# Shaping an antibody Fv against the head-to-tail stopper

The binder covers a surface of the head-to-tail stopper built from strands, neighboring loops and the amino-terminal helix. Exposed backbone and hydrophobic side chains lie there beside acidic and basic residues. Every structure and binding effect described here comes from computation, and none from experiment.

Target sequence: MNSSMKAKIAAITAAAEAKGIVAGGRVRLTGTERTGTVKRVEYNDIRVIWDEGSRQHPSITATWTGLHRLEPVT

Starting Fv: VH: EVQLVESGAEVKKPGSSVKVSCMASGGTISNYFFSWVRQAPGQGLEWMGGIILSLGIINYAQKFQGRVTITADASTSTVYMELSSLRSEDTAVYYCARGLEIIDGLYYRDNNNVWGQGTTVTVSS VL: QSALTQPASLSGSPGQSITISCSGSSSDDDYVDDVSWYQQHPGKAPKLIIYDVSRRPSGVSDRLSGSKSGTTASLTISGLQAEDEADYYCSSYVYGHILVFGGGTKLTVL

Predicted complex (target, then binder):
Amino acid sequence: MNSSMKAKIAAITAAAEAKGIVAGGRVRLTGTERTGTVKRVEYNDIRVIWDEGSRQHPSITATWTGLHRLEPVT
Amino acid sequence: EVQLVESGAEVKKPGSSVKVSCMASGGTISNYFFSWVRQAPGQGLEWMGGIILSLGIINYAQKFQGRVTITADASTSTVYMELSSLRSEDTAVYYCARGLEIIDGLYYRDNNNVWGQGTTVTVSS
Amino acid sequence: QSALTQPASLSGSPGQSITISCSGSSSDDDYVDDVSWYQQHPGKAPKLIIYDVSRRPSGVSDRLSGSKSGTTASLTISGLQAEDEADYYCSSYVYGHILVFGGGTKLTVL
Repeated sequence: MNSSMKAKIAAITAAAEAKGIVAGGRVRLTGTERTGTVKRVEYNDIRVIWDEGSRQHPSITATWTGLHRLEPVT
Repeated sequence: EVQLVESGAEVKKPGSSVKVSCMASGGTISNYFFSWVRQAPGQGLEWMGGIILSLGIINYAQKFQGRVTITADASTSTVYMELSSLRSEDTAVYYCARGLEIIDGLYYRDNNNVWGQGTTVTVSS
Repeated sequence: QSALTQPASLSGSPGQSITISCSGSSSDDDYVDDVSWYQQHPGKAPKLIIYDVSRRPSGVSDRLSGSKSGTTASLTISGLQAEDEADYYCSSYVYGHILVFGGGTKLTVL
């Protein structure tokens, strides 16, 4: 991983932390009741292990998404 | 069931360009990862680039940066790959592949479960 | 030469189990976090057999399983059959939607 990519990862990690979204933390998909646990923050993406699968893919509970689609769960 | 139908075999001269098409028959393209993967004779798989039309994301392998262009036309459910400045080592089978649907901005990054039949491109003088 | 290293070839006898390794480089990146595996028979397009380390797509036999430990992902094929003779590729999706394939393993069933 080059230094430019390390800086971008640090920036999105800082933005996620400012929003209260950290590895191991609980999150909700904005505007829904769907909840999960943050596994990692990488580049422009946040990996979430969801509590339940989607309707279209009931067995798939691990996805990537953007920070703007997540809210912390208190 | 979706099928990815690629355009026919091409024979090209060095220095020219080739544009391969990949039509998603029975499906759509906007909310899916599409990849272009090539395989030279007797060689392994080589990712060239990919597109996620609904997210406005296009990425290329560094080896092909500047020579490859990937585009898509949602109205015809077709993804294209154009490779310029062809050389003999570009002789390969060119595959398109599609992953699982992106739902509510949620996605998987590497699950190409639908593949085209492959397009043979031969570069010779 | 790939950032994901696989043995070039392996062989096994019918009924045996074999394991194909896929190792990330020693860089500070974890290329095996969401590894996929593809099977390719001669003259055919690749087929996805494992994604997200250990998940099988619909229609893939439970004789095929995936796992990882550290920077190494593994594909295990139990109860080897003649149709398992193929080329196998691991892959990982890295930085900003970039995909990398391993060099491939030719599996022979003797």

Residues are numbered sequentially along each chain, without an antibody numbering scheme. At the start, the heavy-chain CDR-H3 loop runs along the target strand spanning A62 to T65, while light-chain aspartates pair with target K6, K39 and R47.

## Round 1

Heavy-chain D104W and G105A in CDR-H3, with light-chain G96L in CDR-L3, are predicted to bind worse. Originally, heavy-chain D104 and G105 make backbone hydrogen bonds to target R69 and T65, and light-chain G96 grazes target Y43. The variant cannot be placed reliably. All three substitutions add bulk, so crowding is a plausible cause.

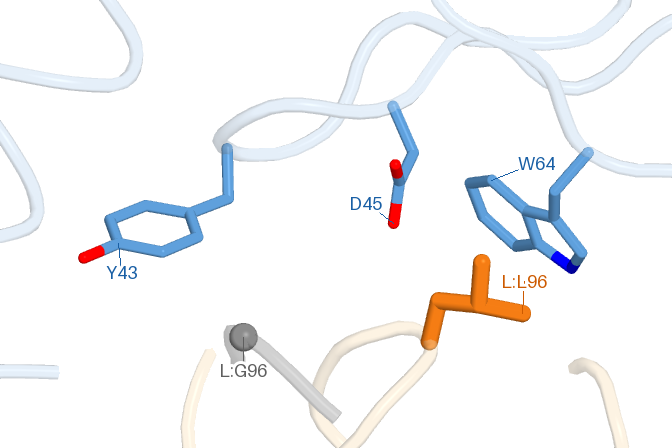
Light-chain G96L is overlaid on the earlier pose near target Y43, D45 and W64, with the old side chain gray, the new one orange and target residues blue. These views use one predicted model apiece and draw its polar contacts as dashes; only those that persist from model to model count as bonds in the text.

## Round 2

Light-chain D30Q and D34I in CDR-L1, with D52K in CDR-L2, underperform in silico. In the starting design, these aspartates respectively brush target R40, hydrogen-bond to target W64 and form a salt bridge with target R47. No dependable pose emerges without them. Removing acids and adding a lysine probably suits this basic patch poorly.

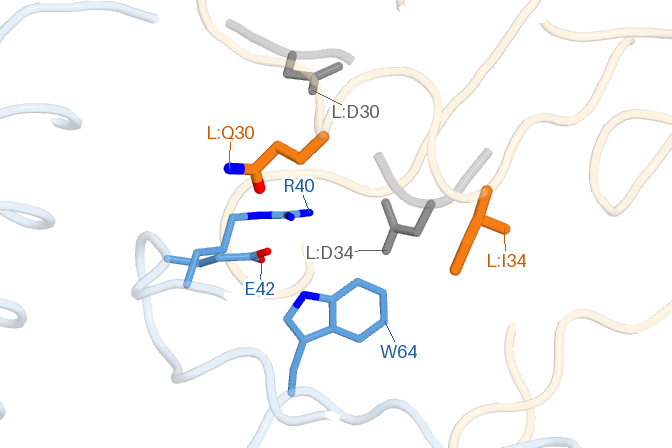
Light-chain D30Q and D34I are shown with target R40, E42 and W64.

## Round 3

The combination of heavy-chain L106G in CDR-H3 with light-chain D52Y and G96R is computed to be unfavorable. Heavy-chain L106 nestles among target L29, W50, T63 and T65, and glycine has no side chain to fill that space. The light-chain substitutions remove the acid facing target R47 and add bulk near target Y43. With the new pose uncertain, their effects cannot be separated.

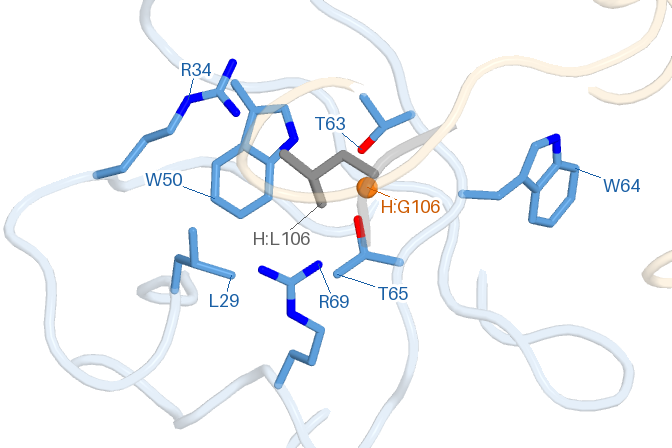
Heavy-chain L106G is shown with target L29, W50, T63 and T65.

## Round 4

Heavy-chain S54I in CDR-H2 and light-chain Y31D in CDR-L1 leave predicted binding about the same. Neither position touches the target consistently, before or after, which may explain the indifference. Light-chain K68 comes near the like-charged target K39. The starting Fv remains the best design so far.

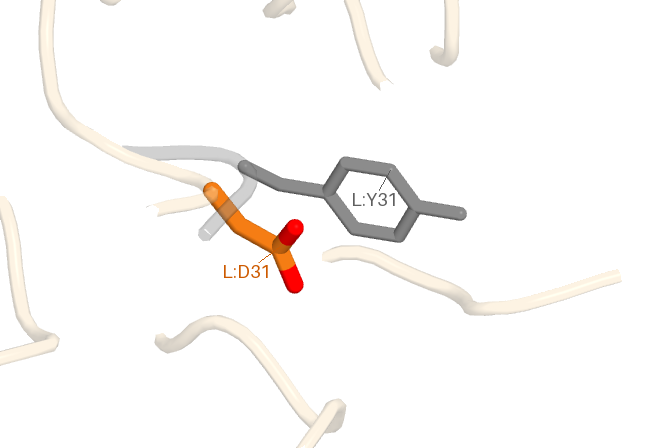
Light-chain Y31D is shown, with no target residue close enough to draw.

## Round 5

With heavy-chain G105L, L106Y and Y108V, all in CDR-H3, the Fv is predicted to bind worse. The glycine and leucine lie against target T65, while the tyrosine covers target I60, A62 and T63 and hydrogen-bonds to the A62 backbone. The variant's placement is unresolved. Enlarging two residues and shortening another may spoil the loop's fit along the strand.

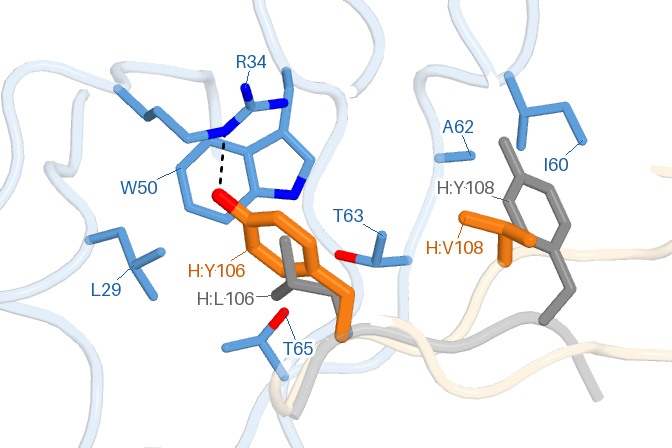
Heavy-chain L106Y and Y108V are shown with target L29, W50, I60, A62 and T63.

## Round 6

Heavy-chain G105D, Y107P and R109Y, also in CDR-H3, underperform in silico. Heavy-chain Y107 hydrogen-bonds to target D45 and pairs backbone to backbone with target W64, an arrangement that proline, lacking an amide hydrogen, is poorly equipped to keep. The other substitutions replace the glycine beside target T65 and the arginine paired with target E42. No reliable structure shows which matters most.

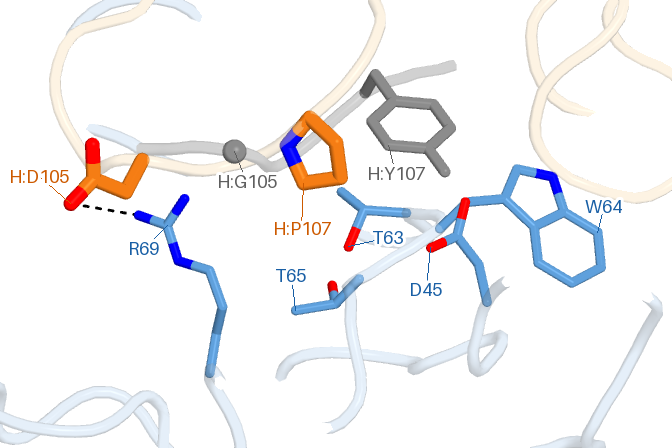
Heavy-chain Y107P and G105D are shown with target D45, W64, T65 and R69.

## Round 7

Light-chain R55N, in CDR-L2, is computed to be roughly neutral. The arginine's hydrogen bond to the target S59 backbone gives way to a glancing contact with target I60. Light-chain Y95 and G96 gain hydrogen bonds to target M1 and E42, while heavy-chain Y108 stops resting against target A62. Gains and losses may cancel, and the substitution is not kept.

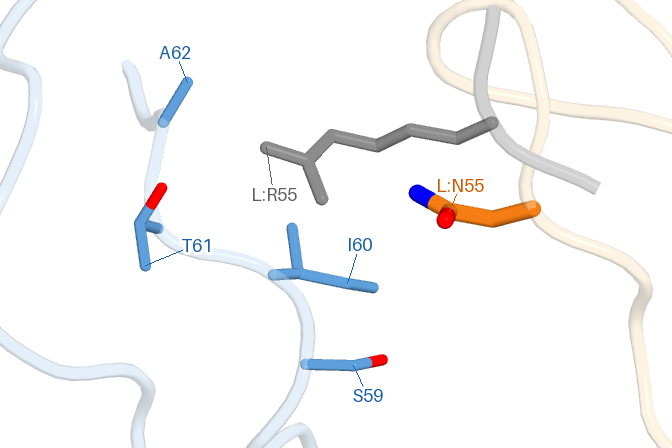
Light-chain R55N is shown with target S59, I60, T61 and A62.

## Round 8

Light-chain D33E in CDR-L1 and Y95R in CDR-L3 are predicted to bind better. The aspartate pairs with target K39, whereas the longer glutamate also reaches target R40. Light-chain position 95 gives up contact with target M1 and M5 and brings its new positive charge near target R40, which is not an obvious advantage.

Elsewhere, heavy-chain Y108 meets target H57 and light-chain Y93 meets target R40, while the salt bridges from heavy-chain R109 and light-chain D52 disappear. The glutamate's reach may help, but neither substitution is tested alone. Both enter the best design so far.

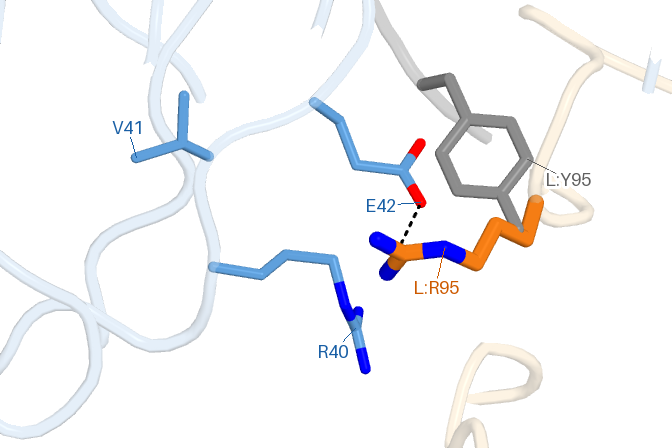
Light-chain Y95R is shown near target R40, V41 and E42, with the old binder overlaid on the new pose.

## Round 9

Heavy-chain L55Y in CDR-H2, paired with light-chain R95A, is computed to be strongly unfavorable. The leucine only skims target R69, and the arginine sits near the like-charged target R40. The variant has no trustworthy pose, and these earlier contacts do not explain so large a loss.

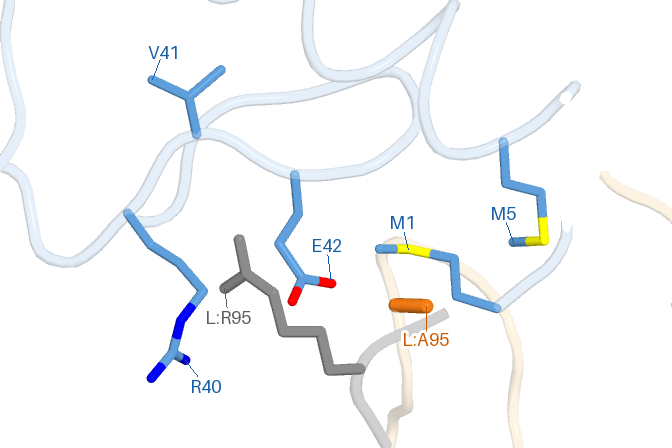
Light-chain R95A is overlaid on the earlier pose near target M1, M5, R40 and E42.

## Round 10

A variant with heavy-chain I57V in CDR-H2, heavy-chain Y107N and light-chain D30E is predicted to bind far worse. Heavy-chain I57 lightly touches target D45, and light-chain D30 by now forms salt bridges with target K39 and R40. The new contacts cannot be established. Asparagine lacks the ring that heavy-chain Y107 lays against target D45, W64 and T65, making it a likely contributor.

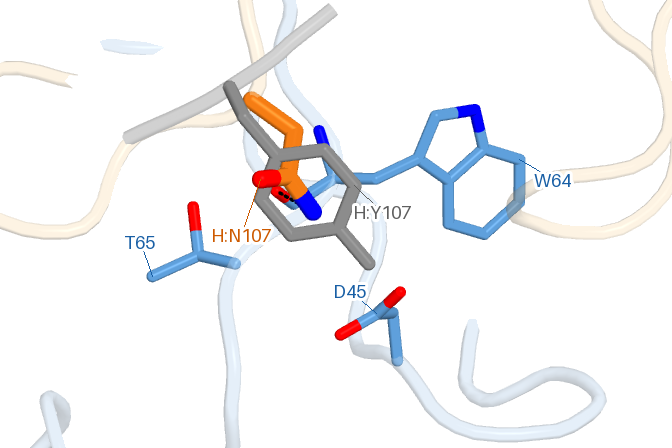
Heavy-chain Y107N is shown with target D45, W64 and T65.

## Round 11

On its own, light-chain G96S in CDR-L3 underperforms in silico. The glycine lies at the edge of target M1, M5 and E42, but serine keeps only the faint M5 contact, and the binder shifts. Heavy-chain R109 gains salt bridges to target E42 and D45, while heavy-chain L100 and Y108 lose their packing with target H57.

Glycine's small size or backbone freedom may matter here, consistent with the leucine and arginine variants of rounds 1 and 3.

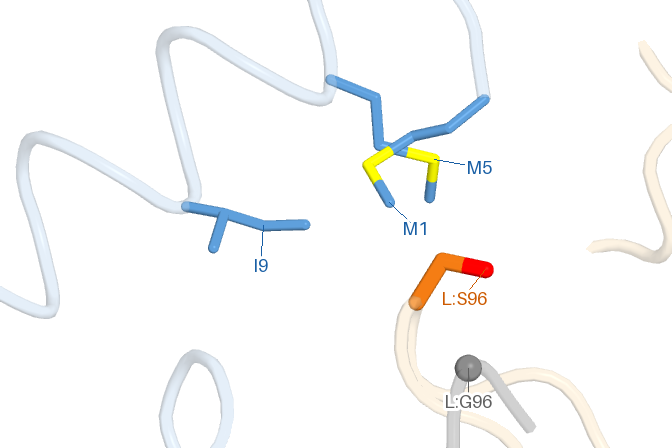
Light-chain G96S is shown with target M1, M5 and I9.

## Round 12

Heavy-chain I58T in CDR-H2 and D104S in CDR-H3 are computed to be unfavorable. Position 58 has no consistent target contact with either side chain, and position 104 stays at the fringe of target L29 and R69. Losing a negative charge near that arginine could matter, but the contacts offer no clear explanation.

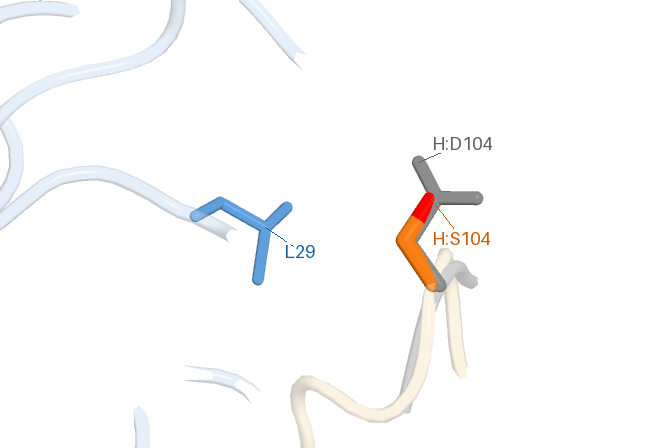
Heavy-chain D104S is shown beside target L29.

## Round 13

Heavy-chain I58T, now with light-chain R55N and the CDR-L3 substitution Y93D, outperforms the best design so far in silico. Light-chain Y93 contacts target R40 and W64. The aspartate instead forms a salt bridge with target R47 and a hydrogen bond to target W64, a good chemical match for both.

Light-chain N55 hydrogen-bonds to target S59, where the arginine only rested, and heavy-chain T58 comes just within reach of target N44. Y93D is a plausible source of the gain, since the other two brought none in earlier settings, but it is not isolated. All three are carried forward.

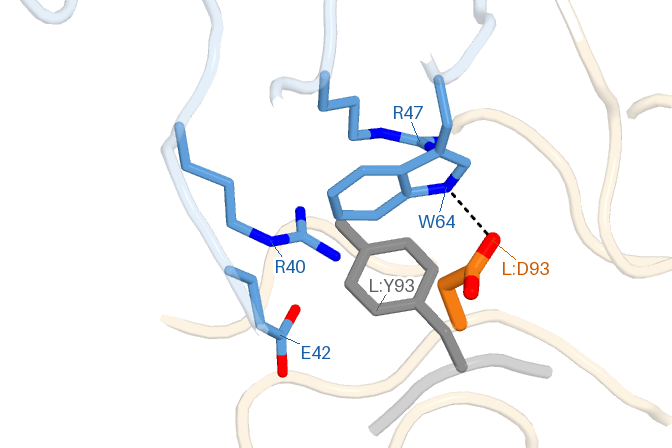
Light-chain Y93D is shown with target R40, E42, R47 and W64.

## Round 14

Heavy-chain I57V and G105D with light-chain D30S are predicted to bind far worse. The binder moves, and heavy-chain position 105 exchanges its backbone hydrogen bond to target T65 for salt bridges with target R34 and R55. Heavy-chain L106 leaves target T65, and heavy-chain V57 and Y107 are out of contact with target D45. Light-chain S30 loses the aspartate's salt bridge to target R40. The new charge pairs apparently cannot make up for the disturbed fit.

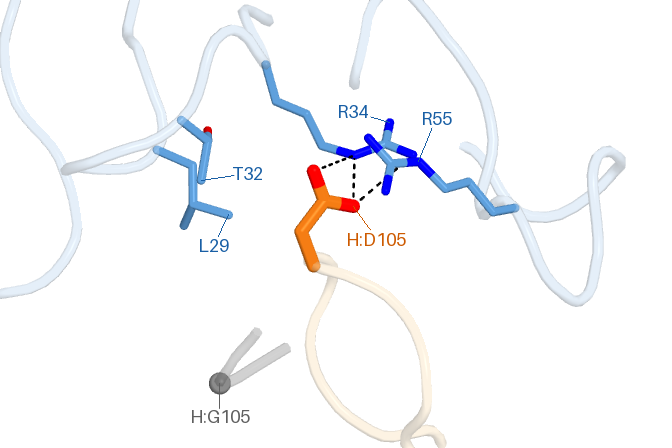
Heavy-chain G105D is shown near target L29, T32, R34 and R55, with the old binder overlaid on the new pose.

## Round 15

Heavy-chain I103T and G105E in CDR-H3, together with light-chain V94H in CDR-L3, underperform by a wide margin in silico. The isoleucine leans against target Q56, the glycine bonds to target T65, and the valine grazes target E42. No convincing pose is found. Every variant replacing this glycine fares worse, suggesting a tight space, although each carries other substitutions.

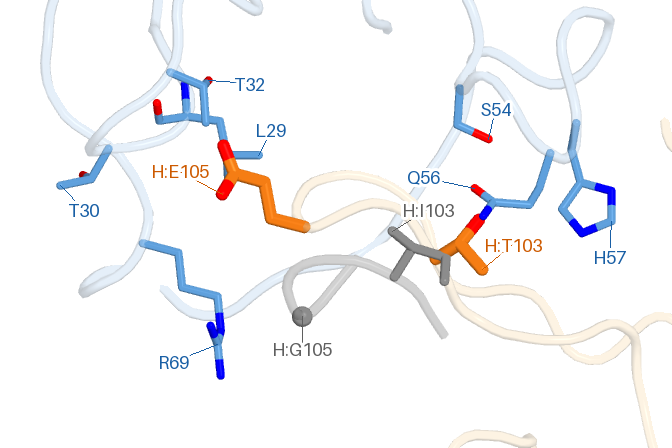
Heavy-chain G105E and I103T are overlaid on the earlier pose near target L29, Q56, H57 and R69.

## Round 16

The single CDR-H3 substitution heavy-chain Y108R is computed to be favorable. The tyrosine lies against target I60 and T63. Arginine keeps the I60 contact and hydrogen-bonds to the target A62 backbone, despite approaching the like-charged target R47. Light-chain E33 also gains a salt bridge to target R40, and light-chain R95 settles against target E42.

Arginine may fit because its long aliphatic stem can pack while its tip donates hydrogen bonds, a combination missing from the valine of round 5. The substitution joins the best design so far.

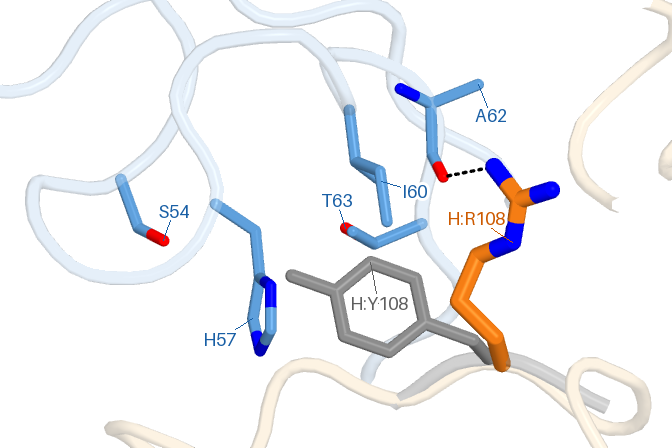
Heavy-chain Y108R is shown with target H57, I60, A62 and T63.

## Round 17

Light-chain R95M and H97M, both in CDR-L3, are predicted to bind far worse. Light-chain M95 still lies against target E42, M97 adds a faint contact with target M5, and light-chain E33 no longer packs with target R47. These small changes hardly account for the drop, though losing the positive charge beside target E42 may contribute.

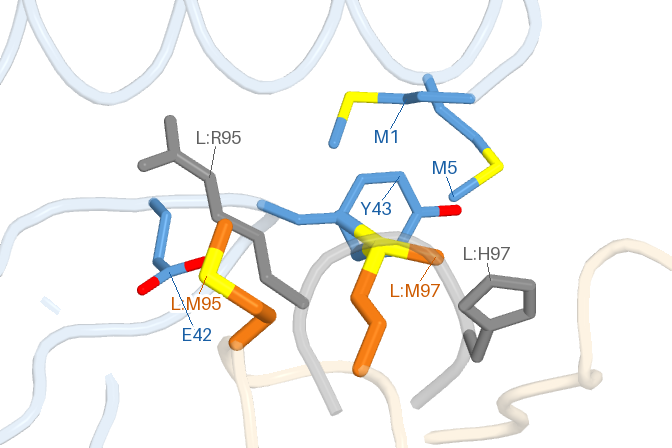
Light-chain R95M and H97M are shown with target M1, M5, E42 and Y43.

## Round 18

Light-chain Y31D, E33D and R95Y underperform in silico. Light-chain Y31, away from the target in round 4, now rests against target R40, and aspartate loses that contact. Shortening light-chain E33 breaks its salt bridges with target R40 and R47. Light-chain Y95 touches target M1, I9 and E42, but light-chain G96 loses its backbone hydrogen bond to E42. The added hydrophobic contact does not appear to compensate.

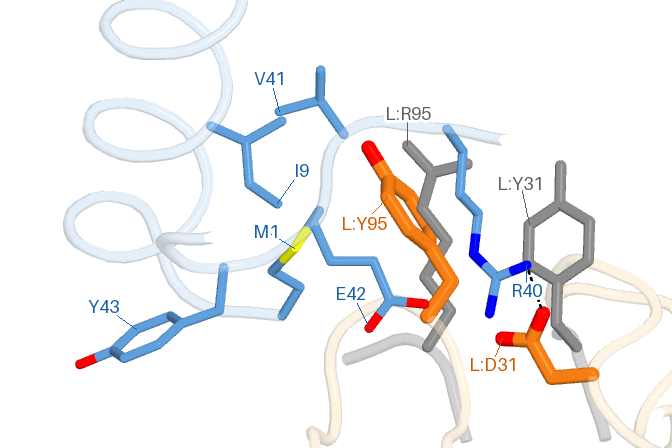
Light-chain R95Y and Y31D are shown with target M1, I9, R40 and E42.

## What the predictions favor

The best design overall comes from round 16 and is predicted to bind far better than the start, with a confidently modelled interface. It carries heavy-chain I58T and Y108R, and light-chain D33E, R55N, Y93D and R95 in place of the original tyrosine.

Final Fv: VH: EVQLVESGAEVKKPGSSVKVSCMASGGTISNYFFSWVRQAPGQGLEWMGGIILSLGITNYAQKFQGRVTITADASTSTVYMELSSLRSEDTAVYYCARGLEIIDGLYRRDNNNVWGQGTTVTVSS VL: QSALTQPASLSGSPGQSITISCSGSSSDDDYVEDVSWYQQHPGKAPKLIIYDVSNRPSGVSDRLSGSKSGTTASLTISGLQAEDEADYYCSSDVRGHILVFGGGTKLTVL

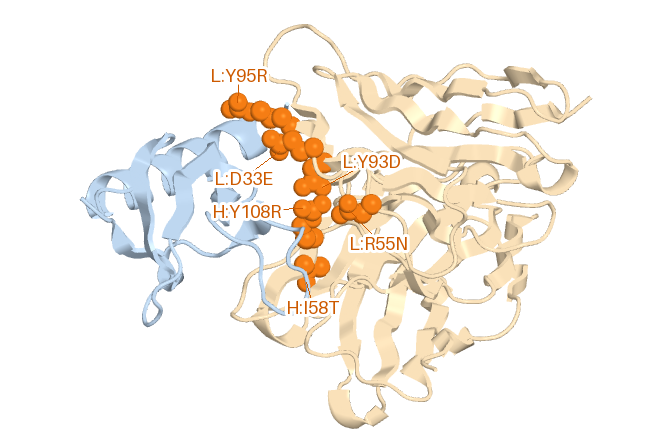
The final complex shows the target in pale blue, the binder in pale orange and side chains that differ from the start as orange spheres.

Along the target strand from A62 to T65, the predictions favor a closely fitted CDR-H3. Heavy-chain G105 bonds to target T65, L106 supplies an aliphatic side chain for target L29 and W50, and Y107 offers a ring and hydrogen bonds to target D45 and W64. At heavy-chain position 108, arginine is preferred over tyrosine beside target I60 and A62.

Facing target R40 and R47, the favored light chain is acidic, with the long E33 supported by D34, while D93 hydrogen-bonds to target W64. Light-chain R95 and G96 sit at target E42. Much of this evidence comes from grouped substitutions, so it supports the arrangement more firmly than any one residue.

The predictions argue against replacing heavy-chain G105 or light-chain G96, trimming heavy-chain L106 or Y107, exchanging light-chain R95, or stripping acids from CDR-L1. They also disfavor new salt bridges that come at the cost of the loop's fit along the strand.